Antibody recognition of a DUF721 domain-containing protein

The target is a DUF721 domain-containing protein from a candidate division Zixibacteria bacterium, represented by this sequence: MYNSEPKNIGAIISDLIKNLGYEKKLSELDAVKNWEEVAGDKISKISRAIKISDGRLTVRVPDPAWKQQLIFLKKELIAALNARLGKAVVNDIYFV

The starting binder is an antibody Fv with these variable domains: VH: EVQLLESGGGLVQPGGSLRLSCAASGFTISDYYMTWVRQAPGKGLEWVSSILVFLNITYYADSVKGRFTISRDNSKNTLYLQMNSLRAEDTAVYYCAKGLPLDQPVRSPALWGRGTLVTVSS VL: DIQMTQSPSSLSASVGDRVTITCRASQSIGSRLNWYQQKPGKAPKLLIYAASSLQSGVPSRFSGSGSGTDFTLTISSLQPEDFATYYCQQAQSSLLTFGQGTKLEIK

The predicted pose of the binder on its target:
């Protein structure tokens, strides 16, 4: 269940590494999955989140006109993503 | 067929409140940058507030910050402006405006309603 | 705030004239400049967006140019329906600002 029992030093270190690693990966995966929710119906049809690495979310936007506008709205998109995630996971978006 | 209709204007005493409505038809406001702009009698255009609806991000002119609140009801396709602590200098025609499509330059009020008059007078 | 200053404040012109109105921004706004026409008792109408792009339904006698801080709206051959007040508006900042307006009157 949730951690309420005593643990030896090896188990504590392993739990810390596991929880930090999984939590970070889950948060990053959530950012990719949440792109559609944040971007809305229209924008999600013309864009796709690909991956996130070191807080940089990569989003494919084939149409140059849309890409230009999404680049201009980068700060708003980051703010909306992090608000939905409940923490500062995304610090930049790279539009390809 | 694409239309914006403002309502809720009227005469109010200083310190009073009004809520303006902007009913949209022919498009879905959640897809757009939506804006309130006002114009005092005989004066120029003054931006009041905007909302980037799908991101729920709001912006306010310094002159109204803390007193006015922009909001919307997506199910009614309606934009609102709650105006509190009204002052004489808030007297103006208030226009609701729809931005250009988001694949076009944002922050560009493109389609405007006919406006609603707010008069703040003792 | 980005201040927008229009010149002239007013001008008189005759039908058929070429008219030029200028707008200056207090700092660079790239090409994020819009032009509006407003007739008495009516809502503003978007004419030009992105400095030089003509809005759908706007006559080709209207054109816009400029980038950075200096922008121009040109009406190549003035028509009776063009007598109105014209506003520029910057779209670079999240705090939008309009120029003070240029009233175009019949001579």
């Amino acid at each position: 269940m949730y951690n309420s029992e005593p643990k030896n030093i090896g188990a504590i270190i392993s739990d810390l590494i596991k929880n930090l690693g999984y939590e970070k990966k889950l948060s990053e995966l959530d950012a990719v999955k949440n792109w559609e929710e944040v971007a809305g119906d229209k924008i999600s049809k013309i864009s796709r989140a690909i991956k996130i690495s070191d807080g940089r979310l990569t989003v494919r936007v084939p149409d140059p006109a849309w890409k230009q506008q999404l680049i201009f709205l980068k700060k708003e998109l980051i703010a909306a993503l992090n608000a939905r995630l409940g923490k500062a996971v995304v610090n930049d978006i790279y539009f390809v | 067929e694409v239309q914006l209709l403002e309502s809720g204007g009227g005469l109010v005493q200083p310190g009073g409140s009004l809520r303006l409505s902007c009913a949209a038809s022919g498009f879905t406001i959640s897809d757009y940058y939506m804006t309130w702009v006002r114009q005092a009698p005989g004066k120029g255009l003054e931006w009041v507030s905007s909302i980037l609806v799908f991101l729920n991000i709001t912006y306010y002119a310094d002159s109204v910050k803390g007193r006015f609140t922009i909001s919307r009801d997506n199910s009614k396709n309606t934009l609102y402006l709650q105006m509190n602590s009204l002052r004489a200098e808030d007297t103006a025609v208030y226009y609701c405006a729809k931005g250009l499509p988001l694949d076009q330059p944002v922050r560009s009020p493109a389609l405007w309603g006919r406006g609603t008059l707010v008069t703040v007078s003792s | 705030d980005i201040q927008m200053t229009q010149s002239p404040s007013s001008l008189s012109a005759s039908v058929g004239d070429r008219v030029t109105i200028t707008c200056r921004a207090s700092q660079s706004i790239g090409s994020r400049l819009n032009w509006y026409q407003q007739k008495p008792g009516k809502a503003p109408k978007l004419l030009i967006y992105a400095a030089s792009s003509l809005q759908s339904g706007v006559p080709s006698r209207f054109s816009g140019s400029g980038s950075g801080t200096d922008f121009t709206l040109t009406i190549s051959s003035l028509q009776p329906e063009d007598f109105a007040t014209y506003y520029c508006q910057q779209a670079q900042s999240s705090l939008l600002t309009f120029g003070q307006g240029t009233k175009l009157e019949i001579k």

The site is largely helical. One stretch of the target contributes V38, A39, K42 and I43, and another runs from A65 and W66 through Q69, F72, L73, E76 and L77 to A80. Binder residues are marked HC for the heavy chain or LC for the light chain, and unmarked residues belong to the target. Numbering is sequential along each chain and follows no antibody scheme.

At the start, HC L52, F54, L55 and I57 of CDR-H2 lie across the two stretches, and HC Y59 hydrogen-bonds to E76. CDR-H3 covers W66, F72 and L73, with LC R32 also resting on F72. Salt bridges join HC D31 to K42 and HC R107 to E76. All structures and binding changes here are computed, not measured, and reflect how a structure prediction model rates each variant's interface. Each candidate is made from, and compared with, the best design so far, called the incumbent.

The first candidate combines HC L102N with LC R32Y and is predicted to weaken binding greatly. In the incumbent, the CDR-H3 leucine lies against W66 and the CDR-L1 arginine against F72. A small polar amide may be a poor partner for the tryptophan ring, but the candidate cannot be placed reliably on the target, and neither substitution can be blamed alone.

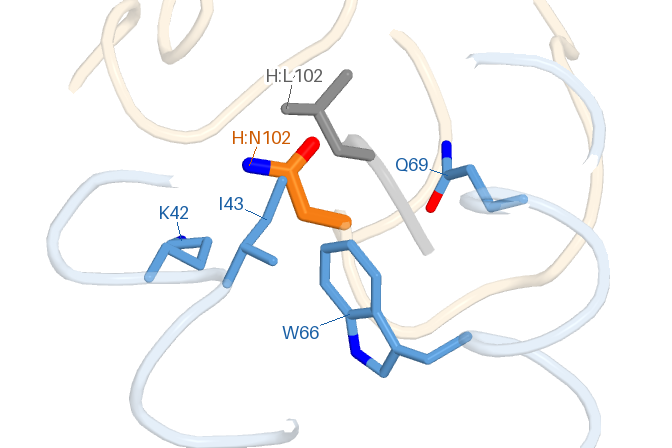
HC L102N near K42, I43, W66 and Q69, with the old side chain in gray, the new one in orange and target residues in blue. In every panel, a dashed line is a polar contact in that particular model; the text counts only contacts that most of the models share.

With HC L55I and HC R107Y, the modelled interaction gets stronger, and this candidate becomes the incumbent. Isoleucine meets V38, E76, L77 and A80 just as leucine does. In CDR-H3, tyrosine keeps arginine's contact with F72 and replaces its salt bridge to E76 with a hydrogen bond. Elsewhere, HC Y32 takes over from HC D31 as the polar partner of K42, HC F54 replaces HC L52 against L73, and HC L102 reaches I43. A phenol plausibly suits a spot where an aromatic ring adjoins a carboxylate, although the result belongs to both substitutions together.

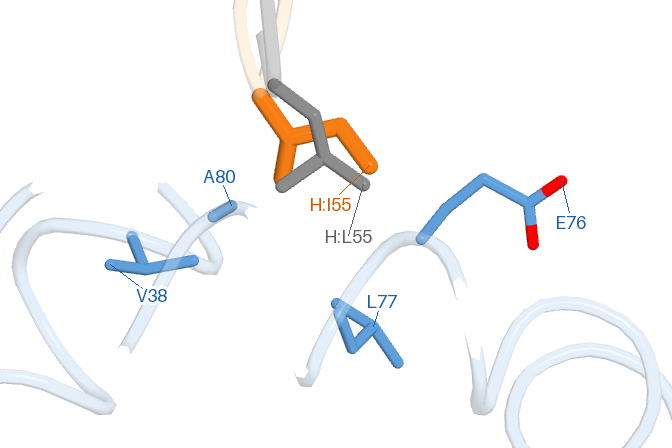
HC L55I among target residues V38, E76, L77 and A80.

HC Y32T, HC L102V and LC Q92W together are expected to hurt badly. Threonine in CDR-H1 loses the hydrogen bond to K42, and valine retains W66 but no longer reaches I43. HC D31 also comes close to the like-charged D41, while HC V106 leaves L73. The tryptophan in CDR-L3 settles against F72, which glutamine only grazes, but that added contact apparently cannot offset the losses.

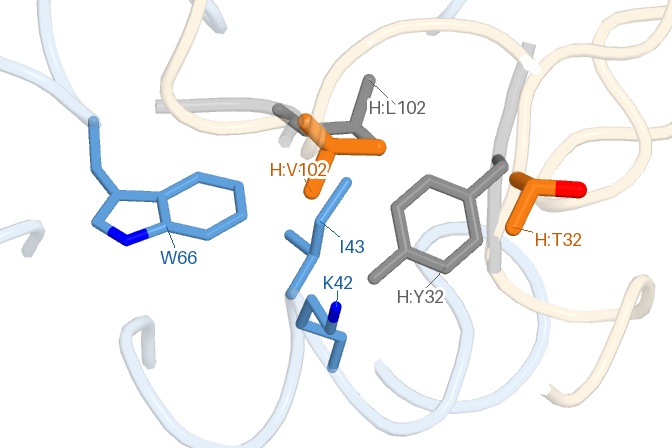
HC L102V and HC Y32T with target residues K42, I43 and W66.

HC Y59F leaves predicted binding about the same, and the incumbent stays. Removing the hydroxyl from this CDR-H2 residue removes its hydrogen bond to E76, leaving the ring only brushing the glutamate. The bond from HC Y32 to K42 disappears too. Neither seems essential here, perhaps in the first case because E76 has another donor in HC Y107.

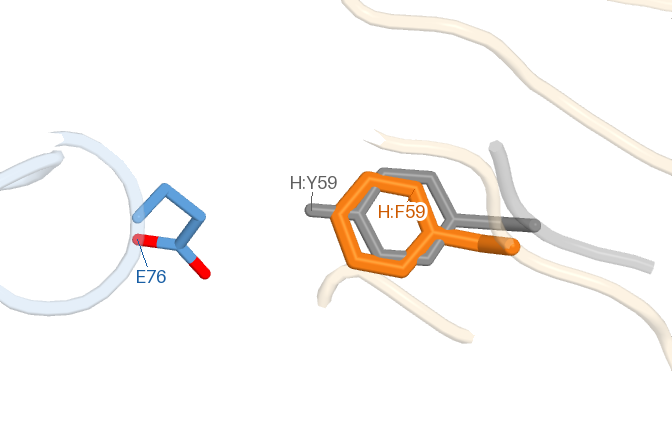
HC Y59F beside target residue E76.

HC F54W is predicted to stabilize the complex and is carried forward. Phenylalanine at this CDR-H2 position touches I43 and L73, and tryptophan keeps both while extending to A39. The larger ring probably covers more of the nonpolar surface between the two stretches, where alanine's small side chain leaves room.

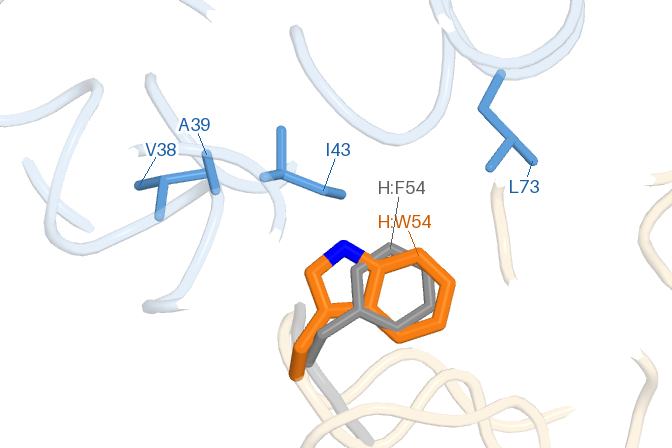
HC F54W with target residues V38, A39, I43 and L73.

HC L102F is predicted to destabilize the complex, so leucine remains. Both side chains contact I43 and W66, and the visible loss lies in another loop, where HC L52 parts from E76. These contacts do not fully explain the result, though a flat, rigid ring may fit this spot less well than a branched aliphatic chain.

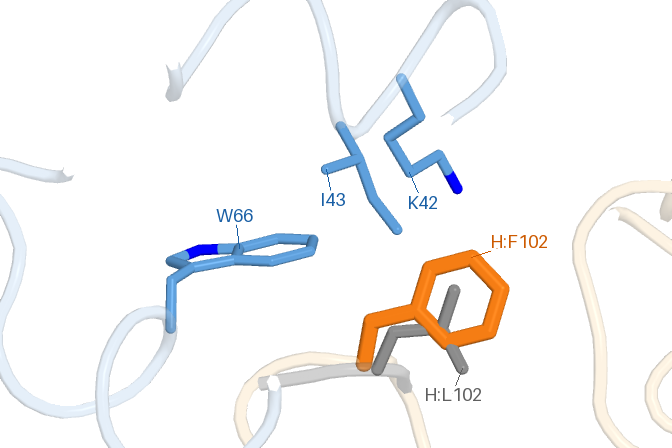
HC L102F near target residues K42, I43 and W66.

The candidate bearing HC Y32M is expected to make little difference and is not adopted. Tyrosine hydrogen-bonds to K42, whereas methionine finds no lasting partner on the target. As with HC Y59F, the bond to this lysine appears dispensable, possibly because water serves its ammonium group about as well.

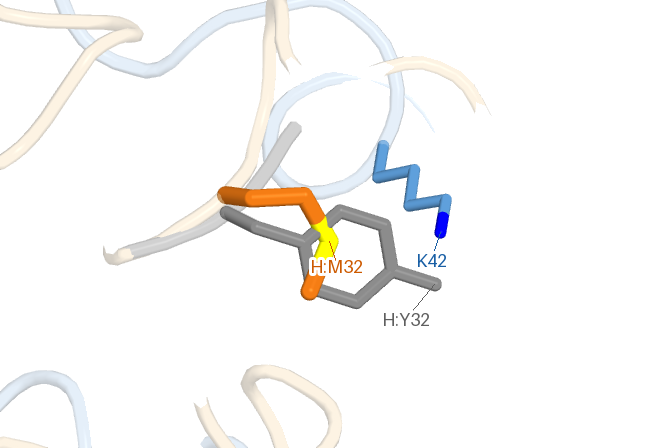
HC Y32M beside target residue K42.

When HC Y107M is paired with LC R32M, the modelled interaction gets much weaker. Both original residues lie against F72, with the tyrosine hydrogen-bonded to E76 and the arginine, in this incumbent, to Q69. Methionine can donate neither bond. That is a plausible cause, but the candidate's placement is too uncertain to show its contacts.

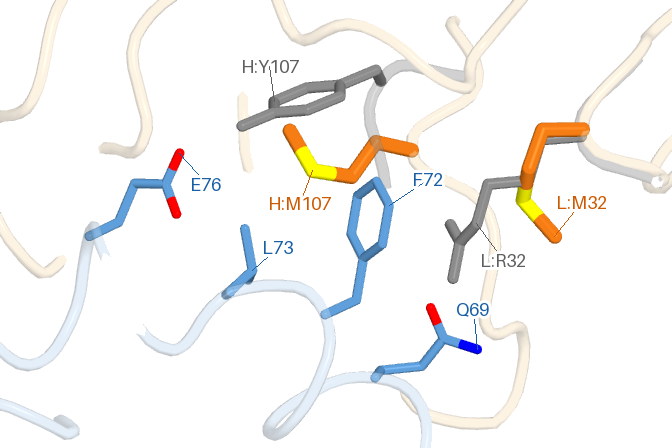
HC Y107M and LC R32M, laid onto the incumbent's pose, with target residues Q69, F72, L73 and E76.

On its own, HC Y107L is predicted to weaken binding, and tyrosine is retained. Leucine still touches F72 but offers no hydrogen bond to E76. Along the same loop, HC D103 loses A65 and HC V106 loses F72. Nonpolar contact alone thus seems insufficient at this position, where tyrosine may also help seat the rest of CDR-H3.

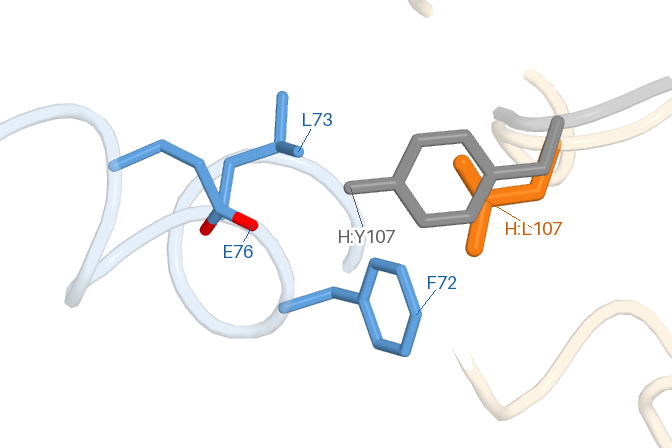
HC Y107L with target residues F72, L73 and E76.

A candidate with HC I57P and HC L102I is predicted to destabilize the complex severely. The incumbent sets HC I57 against E76 and HC L102 against I43 and W66, but no dependable arrangement emerges for their replacements. Proline could distort the CDR-H2 backbone, and isoleucine branches nearer the backbone than leucine does. Either or both may be responsible.

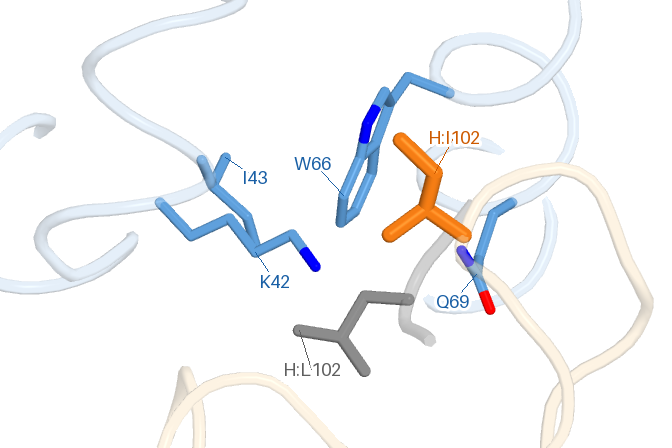
HC L102I near target residues K42, I43, W66 and Q69.

Combining HC I55Y, HC L102W and LC R32F is expected to hurt greatly. The substitutions put aromatic rings where aliphatic side chains meet the patch around V38 and L77 and the surface of I43 and W66, and they remove the light chain's donor to Q69. Crowding is a reasonable guess, although the model gives no trustworthy complex in which to check it.

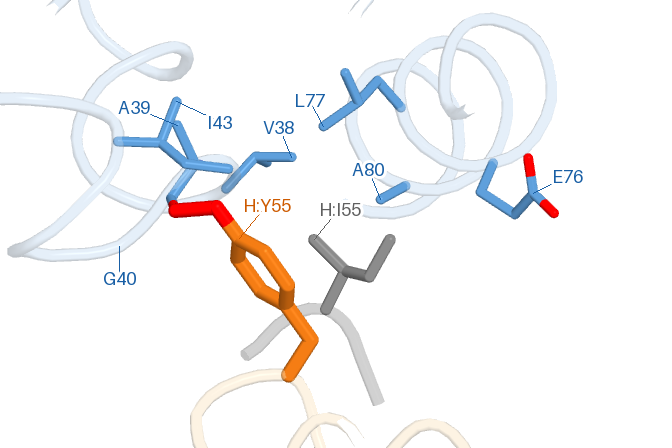
HC I55Y among target residues V38, A39, G40, I43, E76, L77 and A80.

HC V106E makes the modelled interaction far weaker. Valine at this CDR-H3 position rests on F72 and L73, while the glutamate variant has no reliable bound arrangement. The likely difficulty is the cost of stripping water from a carboxylate to set it against hydrophobic side chains, perhaps compounded by E76 a helical turn away.

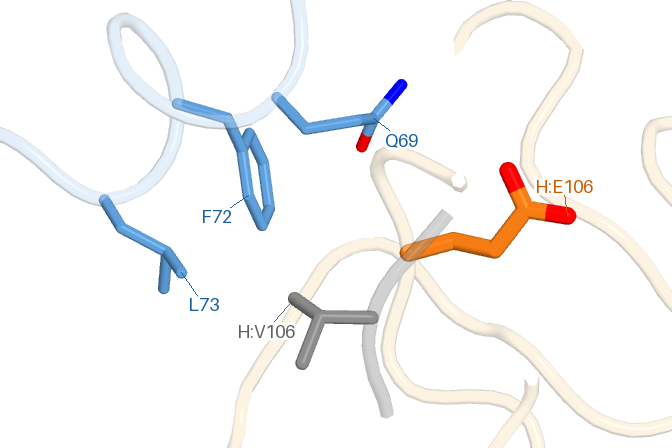
HC V106E, laid onto the incumbent's pose, with target residues Q69, F72 and L73.

HC D103P is predicted to strengthen binding and enters the incumbent. Proline touches A65 and W66, as aspartate does. Next door, HC L102 shifts its contact from I43 to Q69, and HC Y32 releases K42. Since the substituted residue keeps its partners, the benefit may come from restraining CDR-H3 in a suitable shape while presenting a nonpolar ring to W66.

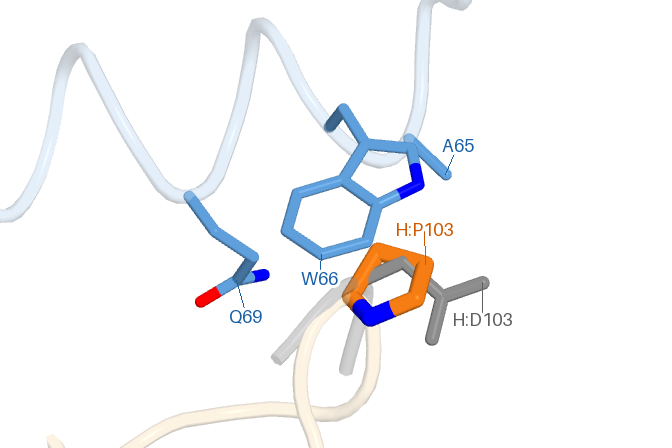
HC D103P with target residues A65, W66 and Q69.

Together, HC L52I, HC I55L and HC V106I are expected to help, and all three are kept. HC I52 only skims L73 and E76, where leucine rests on E76. HC L55, the starting residue restored, picks up L77, which isoleucine has by now lost. HC I106 stays on F72 and L73 but lacks valine's backbone hydrogen bond to Q69. Meanwhile HC W54 trades L73 for contact with A39 and a hydrogen bond to its backbone, and HC L102 regains I43. The pattern suggests a better overall fit that cannot be credited to any one substitution.

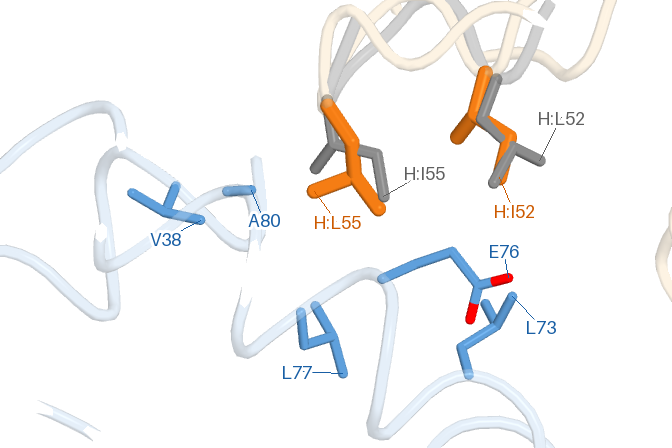
HC I55L and HC L52I with target residues V38, L73, E76, L77 and A80.

The combination of HC I57H, HC L102I and HC Y107N is predicted to weaken binding sharply. Histidine still meets E76, and isoleucine keeps leucine's partners. Asparagine touches F72 but lacks the hydrogen bond to E76, and HC I106 slips off F72. The short amide may be unable to span the distance that tyrosine does, although the other substitutions could carry costs that the contacts do not reveal.

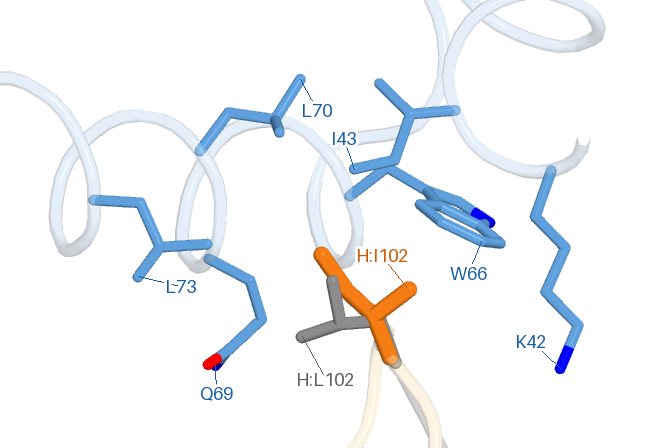
HC L102I among target residues K42, I43, W66, Q69, L70 and L73.

With HC I52V, the modelled interaction gets weaker, and isoleucine stays. Valine is one carbon smaller and loses even the light contact with L73 and E76. The incumbent's side chain may therefore fill useful space or support its CDR-H2 neighbours despite touching the target so little.

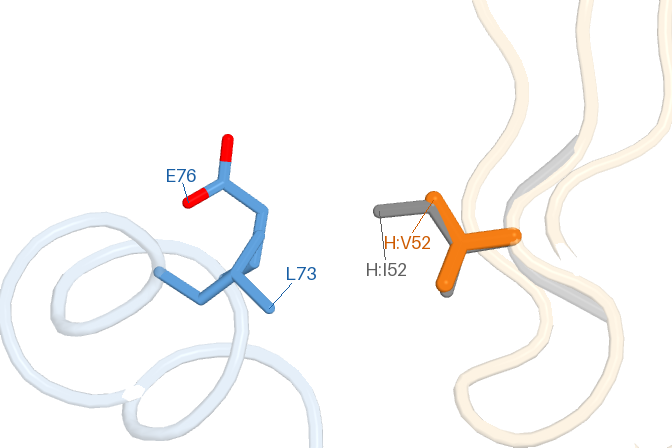
HC I52V beside target residues L73 and E76.

HC P103T is predicted to destabilize the complex greatly. Threonine preserves the contacts with A65 and W66, yet over in CDR-H2, HC W54 loses both its contact and its hydrogen bond with A39, and HC L55 leaves A80. Because uncharged threonine and charged aspartate both fare worse than proline, its advantage probably lies in ring shape and backbone restraint more than in the absence of charge.

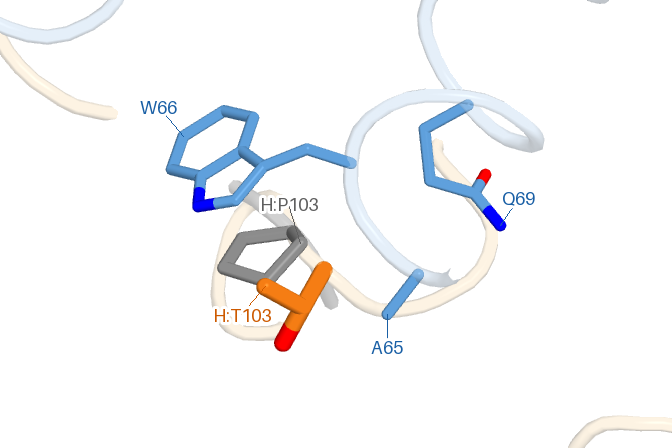
HC P103T with target residues A65, W66 and Q69.

HC I52E is expected to hurt severely and is not kept. In place of a light nonpolar contact, it brings a carboxylate close to that of E76. Hydrogen bonds are lost from HC W54 to A39, HC Y59 to E76 and LC R32 to Q69, suggesting that local repulsion unsettles the wider interface.

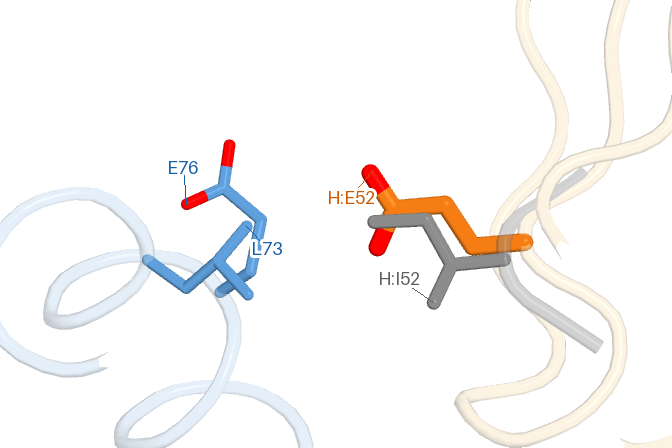
HC I52E beside target residues L73 and E76.

The best design overall carries HC L52I, F54W, D103P, V106I and R107Y, with HC L55 restored and the light chain unchanged. Its interface is modelled with confidence, and it is predicted to bind far more strongly than the starting antibody.

Its sequence is: VH: EVQLLESGGGLVQPGGSLRLSCAASGFTISDYYMTWVRQAPGKGLEWVSSIIVWLNITYYADSVKGRFTISRDNSKNTLYLQMNSLRAEDTAVYYCAKGLPLPQPIYSPALWGRGTLVTVSS VL: DIQMTQSPSSLSASVGDRVTITCRASQSIGSRLNWYQQKPGKAPKLLIYAASSLQSGVPSRFSGSGSGTDFTLTISSLQPEDFATYYCQQAQSSLLTFGQGTKLEIK

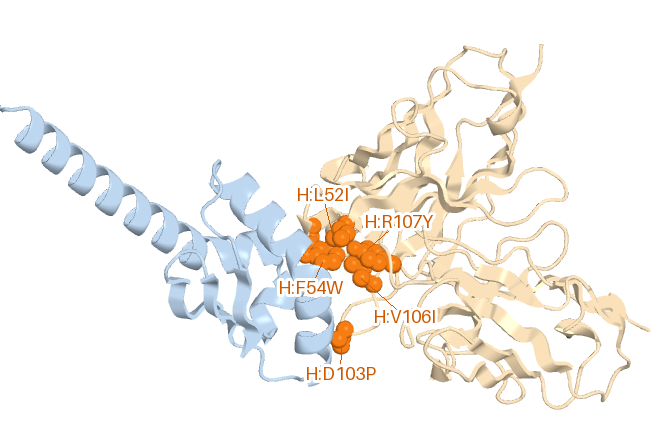
The whole final complex, with the target in pale blue, the binder in pale orange and side chains that differ from the start as orange spheres.

Against this target, the predictions favor a closely fitted, mostly nonpolar surface built from CDR-H2 and CDR-H3. In CDR-H2 they favor tryptophan at HC 54, covering A39 and I43 and bonding to the A39 backbone, and a branched aliphatic residue at HC 55 for the patch of V38, L77 and A80. Isoleucine suits HC 52 better than the smaller valine. In CDR-H3 they favor leucine at HC 102 and proline at HC 103 around W66, an aliphatic residue at HC 106 on F72 and L73, and tyrosine at HC 107 to engage both F72 and E76. HC I57 and LC R32 are reasonable to retain, though they are only ever changed alongside other positions. The hydrogen bonds of HC Y32 and HC Y59 appear to matter little.

The predictions disfavor acidic side chains at HC 52 and HC 106, near E76 and the hydrophobic face beside it. They also disfavor an aromatic ring at HC 102, giving up proline at HC 103, and any residue at HC 107 that touches F72 without also bonding to E76.